# Mutations in a nanobody against an aliphatic sulfonate ABC transporter ATP-binding protein

The target was a bacterial aliphatic sulfonate ABC transporter ATP-binding protein.

Target sequence: MSFSTYTETTTPVKESAASSARTALSSSKGGTHLHLKGVVKKFGELEVLKGIDLEIEKGQFIAIVGRSGCGKSTLLRLIAGLDRHNAGTLSADGHADLASTDIRLMFQDDRLLPWKSVIDNIGLGLKGDWKPRALRVLEEVGLSDKADVWPAKLSGGQRQRVALARALIHQPQLLLLDEPLGALDALTRIEMQRLIERLWQQHGFTVLLVTHDVQEAVQLADRVIVLEQGQIGMDKAVDLARPREQASADVSAIEGKVLKRVLGQ

Starting nanobody, numbered sequentially along the chain: EVQLVESGGGLVKPGGSLRLSCAASGFPIEEYFTFWFRQAPGKEREFVSAIEDNGSTHYADSVKGRFTISRDNAKNSLYLQMNSLRAEDTAVYYCVTFFSSRVFHPLYWGQGTLVTVSS

Backbone model:
């Protein structure tokens, strides 16, 4: 894996969520536009991504699904700046150097520093008077009473909420989610999905979710991308109002099409 | 490509000392939080020690006073000086990193180096 550093550059582009016409008033930097053209990634002779063409609008919620080994984690790592592509172009808001875009990545494991309190984890790397912002983000994730608690005292779901708050305090333009809810029980997962959707609507950032869970992808995303052996096999718009009802006929129809592509291709 | 390669493990008697090394490549070690973790047979990996990008050091209670973490920025290397070793320190020791400056990065692990403390 490689390391890179990203910085903040852009103004928000409003995407109308069902409940928030005033998202631009939150002092959020807004989302980012992503453009991948012919993106290739190789590891020796193995070509994992075989020329990806993908354009993501500011403020969109995109989900990527696919079988194990299809290249979805590799694609995420390239967008995060943790690895470099071999051919093609990858840009954010027209800049090939992703360092000008504030990109935050949230993993399945929380990666909290065990010697720092919750609030110190959230404020890590910030200067100035960051504590009021950290407390506000803690309130947004439902952990107002946990600021001075140590990570070892938290449940798995609470640790994930802290990790989300740590990403959000930076007001990212792009939030990358790598199987973020895979270790959580069913009720906690539903609560976290609702939380992520609410925060996305409030802040206006662009989201790219990598998941194996087709139901989760259709529940949350504006578009579902099926990645197959390093190529895009499907790009399905989810033209359904929010909030979406699990098991509704319209949701189930889209889930069926996506799942059929993942399994039967 | 980020790589972490541990060395310096071996067999040592109780009360003895070892110095572990971790050669880092693909990133400047002084810009990252770097860690030592260990895993004893049949147990979960556990935190041992860390050094922050600003040089601040941290230790698990079980090793405090006996172990010293340090780094050499010119050699891009992390070290763990282990003194007064005990049988319970027997484990595979891993060099680990996941943070740089103002952006969180994925967790990287080395392959590990075995430390055996026995008479």
């Amino acid at each position: 894996m490689s390391f890179s550093t990203y910085t903040e550059t852009t103004t928000p582009v409003k995407e109308s969520a069902a409940s928030s016409a005033r998202t631009a008033l939150s002092s959020s930097k807004g989302g980012t536009h992503l453009h991948l053209k012919g993106v290739v990634k190789k590891f020796g002779e193995l070509e994992v991504l075989k020329g990806i063409d993908l354009e993501i609008e500011k403020g969109q919620f995109i989900a990527i699904v696919g079988r194990s080994g299809c290249g979805k984690s590799t694609l995420l790592r390239l967008i995060a700046g943790l690895d470099r592509h071999n051919a093609g172009t990858l840009s954010a808001d027209g800049h090939a150097d992703l360092a000008s875009t504030d990109i935050r990545l949230m993993f399945q494991d929380d990666r909290l520093l065990p010697w720092k309190s919750v609030i110190d984890n959230i404020g890590l790397g910030l200067k100035g008077d960051w504590k009021p912002r950290a407390l506000r983000v803690l309130e947004e994730v439902g952990l107002s009473d946990k600021a001075d608690v140590w990570p070892a005292k938290l449940s798995g779901g609470q640790r994930q909420r802290v990790a989300l708050a740590r990403a959000l305090i930076h007001q990212p333009q792009l939030l990358l989610l790598d199987e973020p809810l895979g270790a959580l029980d069913a009720l906690t997962r539903i609560e976290m999905q609702r939380l992520i959707e609410r925060l996305w609507q409030q802040h206006g950032f662009t989201v790219l979710l990598v998941t194996h869970d087709v139901q989760e992808a259709v529940q949350l995303a504006d578009r579902v991308i099926v990645l197959e052996q390093g190529q895009i096999g499907m790009d399905k718009a989810v033209d359904l109002a929010r909030p979406r009802e699990q098991a509704s006929a319209d949701v189930s129809a889209i889930e069926g099409k996506v799942l059929k592509r993942v399994l039967g291709q | 490509e980020v790589q972490l390669v541990e060395s310096g493990g071996g067999l040592v008697k109780p009360g003895g000392s070892l110095r572990l090394s971790c050669a880092a490549s693909g990133f400047p070690i002084e810009e990252y939080f770097t860690f030592w973790f260990r895993q004893a047979p049949g147990k979960e990996r556990e935190f041992v020690s860390a050094i922050e990008d600003n040089g601040s050091t941290h230790y698990a209670d079980s090793v405090k006073g006996r172990f010293t973490i340090s780094r050499d920025n010119a050699k891009n290397s992390l070290y763990l000086q282990m003194n007064s070793l005990r049988a319970e320190d027997t484990a595979v020791y891993y060099c680990v990193t996941f943070f740089s400056s103002r952006v969180f990065h994925p967790l990287y692990w080395g392959q590990g180096t075995l430390v055996t403390v026995s008479s």

All structures and binding outcomes were predicted from models of the target–binder complex, and none was measured.

1. F33W+E52Q reduced predicted binding relative to the starting sequence, which remained the parent. Binder Phe33 in CDR1 had rested against target loop residues Leu113, Trp115 and Leu124, while Glu52 in CDR2 had made a hydrogen bond to target Trp115 and a salt bridge with Lys116. The mutant could not be placed reliably, so crowding by the larger indole and loss of the charge pair were only possible explanations.

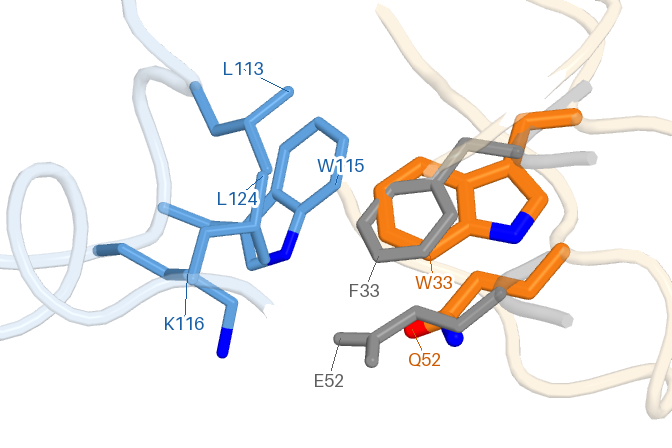
F33W+E52Q beside target Leu113, Trp115, Lys116 and Leu124, with old side chains in gray, new ones in orange and target residues in blue. These views use one predicted model apiece and draw its polar contacts as dashes; the text follows the consensus of the predictions, so the two can differ.

2. F33Y+F104A gave a large predicted gain and became the parent sequence. Binder Tyr33 kept the contacts of the phenylalanine. In CDR3, Phe104 had lain against target helix residue Arg166, whereas Ala104 met target Leu105 and Phe107. The binder shifted, bringing its Phe37, Phe98 and Val103 against target Pro114, Leu124 and Ile103, respectively, although its His58 lost a hydrogen bond to Trp115 and its Phe98 left Arg111. The small alanine may have let CDR3 settle against the target strand, but neither mutation was tested alone.

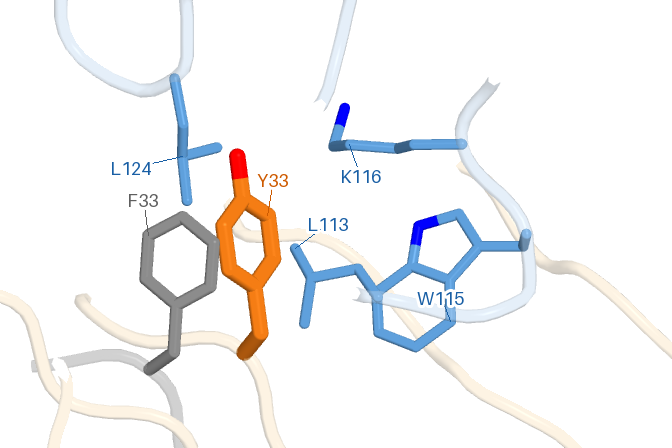
F33Y with target Leu113, Trp115, Lys116 and Leu124.

3. The CDR3 mutant F98V+Y108H was a poorer predicted binder than the parent sequence. Binder Phe98 had spanned target Leu113 and Leu124, but the shorter valine only grazed Leu113. His108 brushed target Thr7, where tyrosine had had no stable partner. In the altered pose, binder His105 reached target Leu124 but lost its backbone hydrogen bond to Arg111. Poorer coverage of the target leucines plausibly contributed.

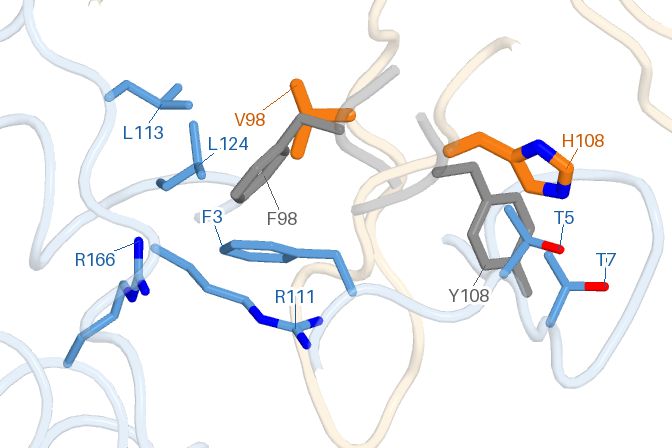
F98V+Y108H near target Thr7, Arg111, Leu113 and Leu124.

4. With H105E+Y108P, also in CDR3, predicted binding was greatly reduced. Binder His105 had contacted target Arg166 and made a backbone hydrogen bond to Arg111; glutamate, despite its complementary charge, kept neither and only skimmed target Leu105. Binder Pro108 reached target Leu82, and binder Leu107 took over the bond to Arg111. However, the pose moved, separating binder Tyr33 from target Trp115 and binder Phe37 from target Pro114. Losing the ring at 105, or constraining the backbone with proline, may have disturbed the fit of the loop.

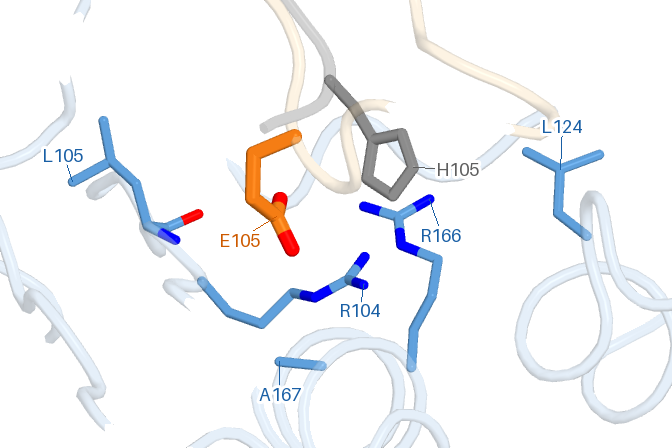
H105E among target Arg104, Leu105, Leu124 and Arg166.

5. E52D+R102Y produced a large predicted loss. In the parent sequence, CDR3 Arg102 had hydrogen-bonded to the backbone of target Leu98 and Thr101, lain against Ala99 and made a backbone hydrogen bond to Arg104. Tyrosine lacks the flexible reach and multiple donors of arginine, and aspartate at 52 may have been too short to engage target Trp115 and Lys116. Both explanations remained tentative because the mutant had no dependable pose.

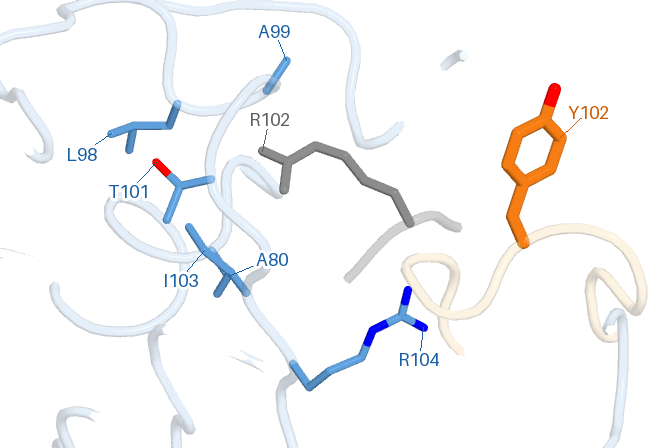
R102Y, laid onto the parent's pose, with target Leu98, Ala99, Thr101 and Arg104.

6. H58V+R102T was a much poorer predicted binder. Valine at CDR2 position 58 still touched target Trp115, as histidine had. Binder Thr102 retained the backbone hydrogen bond to target Arg104 but lost the contacts with Leu98, Ala99 and Thr101, and the binder moved. This suggested that the long arginine side chain anchored CDR3 to that target loop, although H58V could also have contributed.

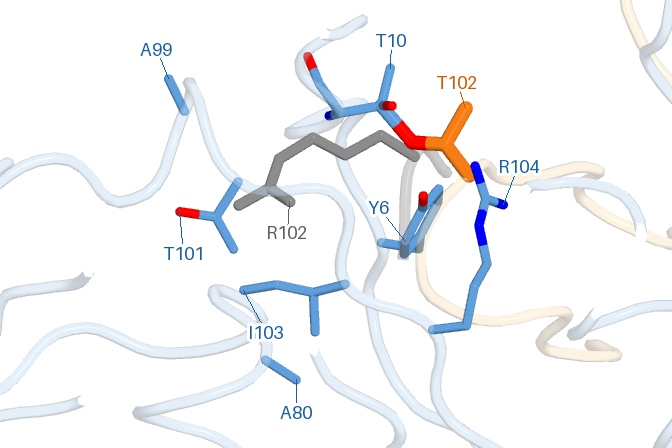
R102T alongside target Ala99, Thr101, Ile103 and Arg104.

7. H105Y+P106L greatly improved predicted binding, and both CDR3 mutations were carried forward in the new parent sequence. Binder Tyr105 preserved the backbone hydrogen bond to target Arg111 and the contact with Arg166, and also reached Leu124. Binder Pro106 had only grazed target Phe107 and Arg111, whereas leucine fitted against Glu8, Leu82 and Phe107. As the pose adjusted, binder Val103 also met target Leu82. The larger side chains probably filled this partly hydrophobic surface more completely, though their separate shares were unknown.

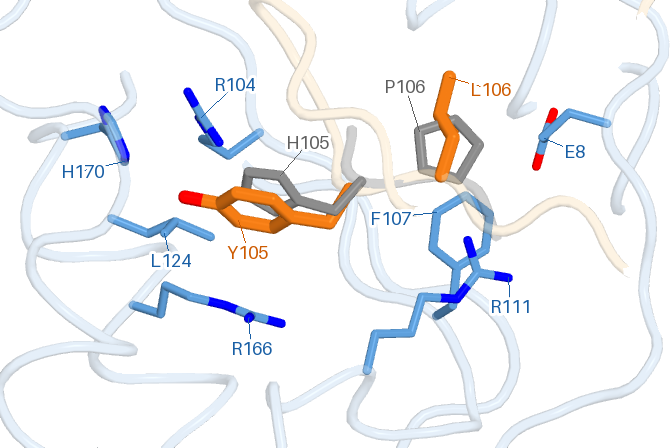
H105Y+P106L, with the old binder laid onto the new pose, near target Glu8, Phe107, Arg111, Leu124 and Arg166.

8. H58M+A104V was inferior in predicted binding to the new parent sequence. Binder Met58 maintained the contact with target Trp115. Val104 kept alanine's partners, target Leu105 and Phe107, and added Leu82, but binder Val103 and Leu106 both lost their hold on that leucine. The branched side chain may therefore have gained its contact at the expense of its neighbours, although a cost from methionine was not excluded.

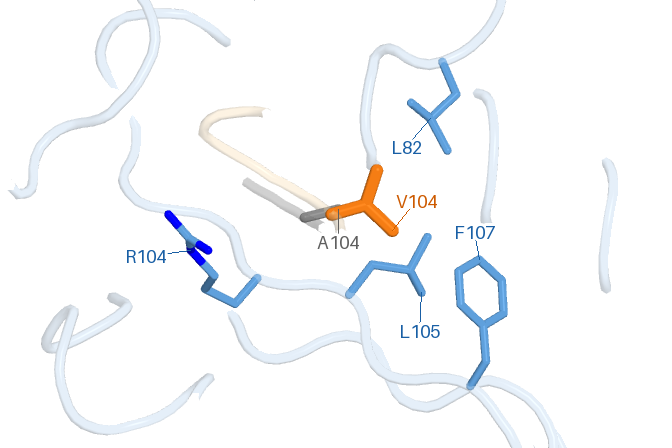
A104V with target Leu82, Arg104, Leu105 and Phe107.

9. Predicted binding was essentially unchanged by F98L+L107Q in CDR3, and the parent sequence was retained. Binder Leu98 kept target Leu113 and exchanged Leu124 for Arg111, while Gln107 stayed against target Arg111 but gave up Phe3. With a shift in pose, binder Phe35 gained target Leu113 and binder Val103 left Ala80. Leucine, being longer than the valine tried earlier, apparently supplied enough hydrophobic reach at position 98.

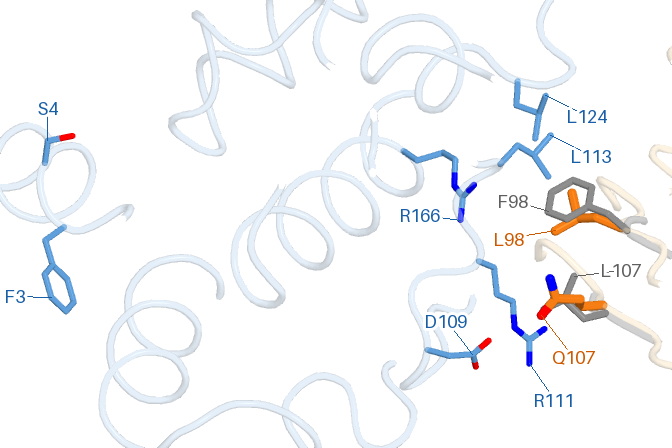
F98L+L107Q beside target Phe3, Arg111, Leu113 and Leu124.

10. A large predicted loss followed F35N+F99P. In CDR1, Asn35 still touched target Trp115, but offered a small polar amide in place of an aromatic ring. In CDR3, Phe99 had rested on target Pro12, whereas proline found no lasting partner. A new contact between binder Phe98 and target Arg111 did not compensate. Reduced nonpolar burial at either site, or a stiffer CDR3 backbone, could have accounted for the result.

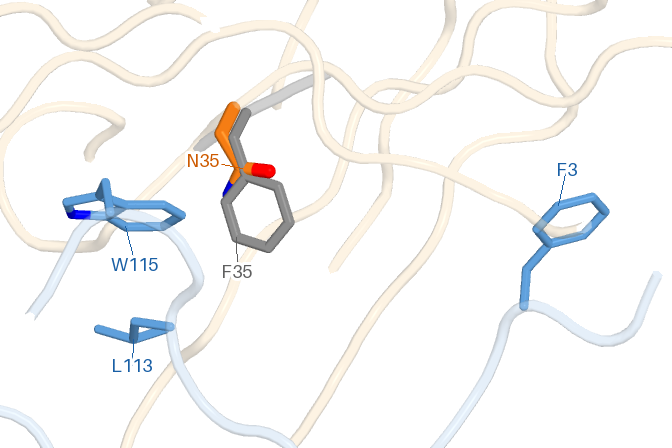
F35N near target Phe3, Leu113 and Trp115.

11. E30S+V103T left predicted binding about level with the parent sequence and was not adopted. CDR1 position 30 made no persistent target contact with either side chain. In CDR3, Thr103 preserved valine's contacts with target Ala80 and Ile103 and its main-chain hydrogen bond with Leu105. It lost target Leu82 but formed a hydrogen bond to the backbone of Ala80, suggesting an even trade between similarly shaped residues.

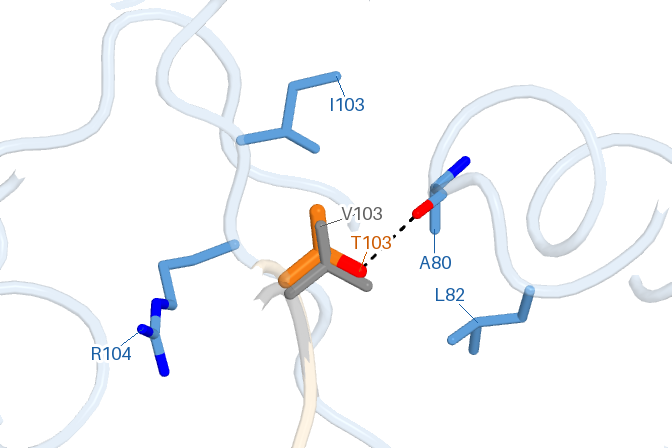
V103T among target Ala80, Leu82, Ile103 and Arg104.

12. A104F+L107Q made a poorer predicted binder. The restored binder Phe104 contacted target Leu82 as well as Leu105 and Phe107, while binder Val103 lost Leu82, as it had beside Val104. Gln107 again kept target Arg111 and lost Phe3. Because L107Q had been tolerated in mutant 9, albeit with a different partner mutation, bulk at 104 was the likelier cause.

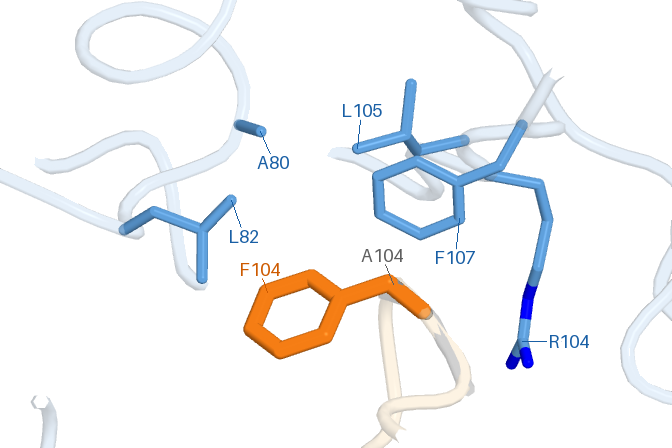
A104F alongside target Ala80, Leu82, Leu105 and Phe107.

13. Predicted binding was reduced by the CDR2 pair E52I+H58W. Both new side chains lay against target Trp115, but isoleucine could form neither glutamate's hydrogen bond to that residue nor its salt bridge with Lys116. Binder Tyr33 also parted from target Leu124. Added hydrophobic bulk seemed a poor substitute for polar pairing at this site.

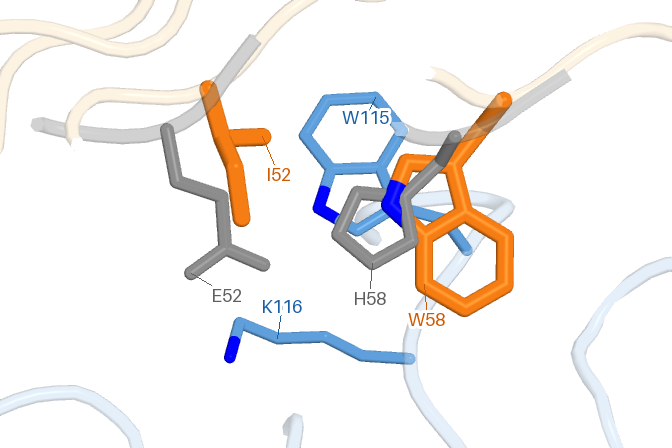
E52I+H58W with target Trp115 and Lys116.

14. Y33Q+H58M resulted in a predicted loss. Binder Tyr33 had sat against target Leu113, Trp115 and Leu124, whereas glutamine made only glancing contact with these and Lys116. Binder Met58 again preserved the contact with Trp115. Removal of the CDR1 ring was a plausible cause, but both mutants containing H58M had fared worse than the parent sequence, so methionine may have shared responsibility.

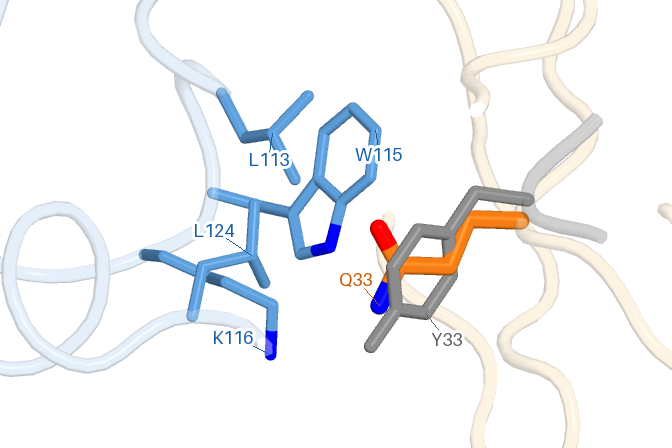
Y33Q beside target Leu113, Trp115, Lys116 and Leu124.

The best design overall was mutant 7, which carried F33Y+F104A+H105Y+P106L and was a far better predicted binder than the starting nanobody, with a confidently modelled interface.

Final sequence: EVQLVESGGGLVKPGGSLRLSCAASGFPIEEYYTFWFRQAPGKEREFVSAIEDNGSTHYADSVKGRFTISRDNAKNSLYLQMNSLRAEDTAVYYCVTFFSSRVAYLLYWGQGTLVTVSS

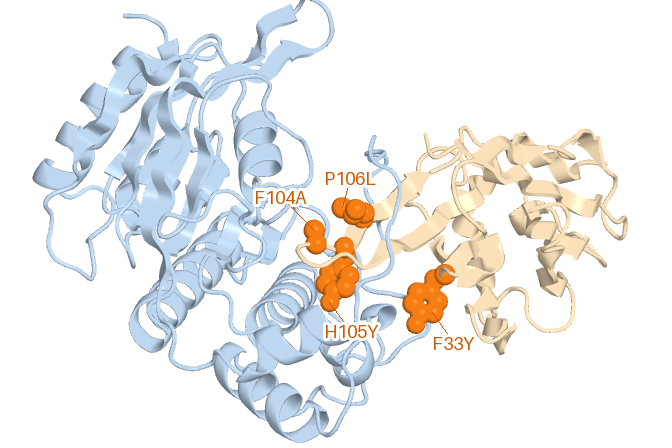
The whole final complex, with the target in pale blue, the binder in pale orange and the side chains that differ from the start as orange spheres.

The predictions favored a binder that surrounded the target's Leu113–Trp115 loop and Leu124 with large, mostly aromatic side chains: Tyr33, Phe35, framework Phe37 and Phe47, and phenylalanine or leucine at 98. Beside them, binder Glu52 supplied polar pairing with target Trp115 and Lys116, and no mutant that replaced binder His58 matched its parent. In CDR3 they favored Phe99 against target Pro12, arginine at 102 for hydrogen bonds to the target backbone, valine or threonine at 103 along the target strand, and a small alanine at 104, followed by the bulkier Tyr105 and Leu106. Binder positions 30 and 107 appeared more tolerant. With the caution that every mutation was tested in a pair, the predictions argued against bulk at 104, polar amides at 33 or 35, valine at 98, glutamate at 105, proline at 99 or 108, and replacement of Glu52 or Arg102.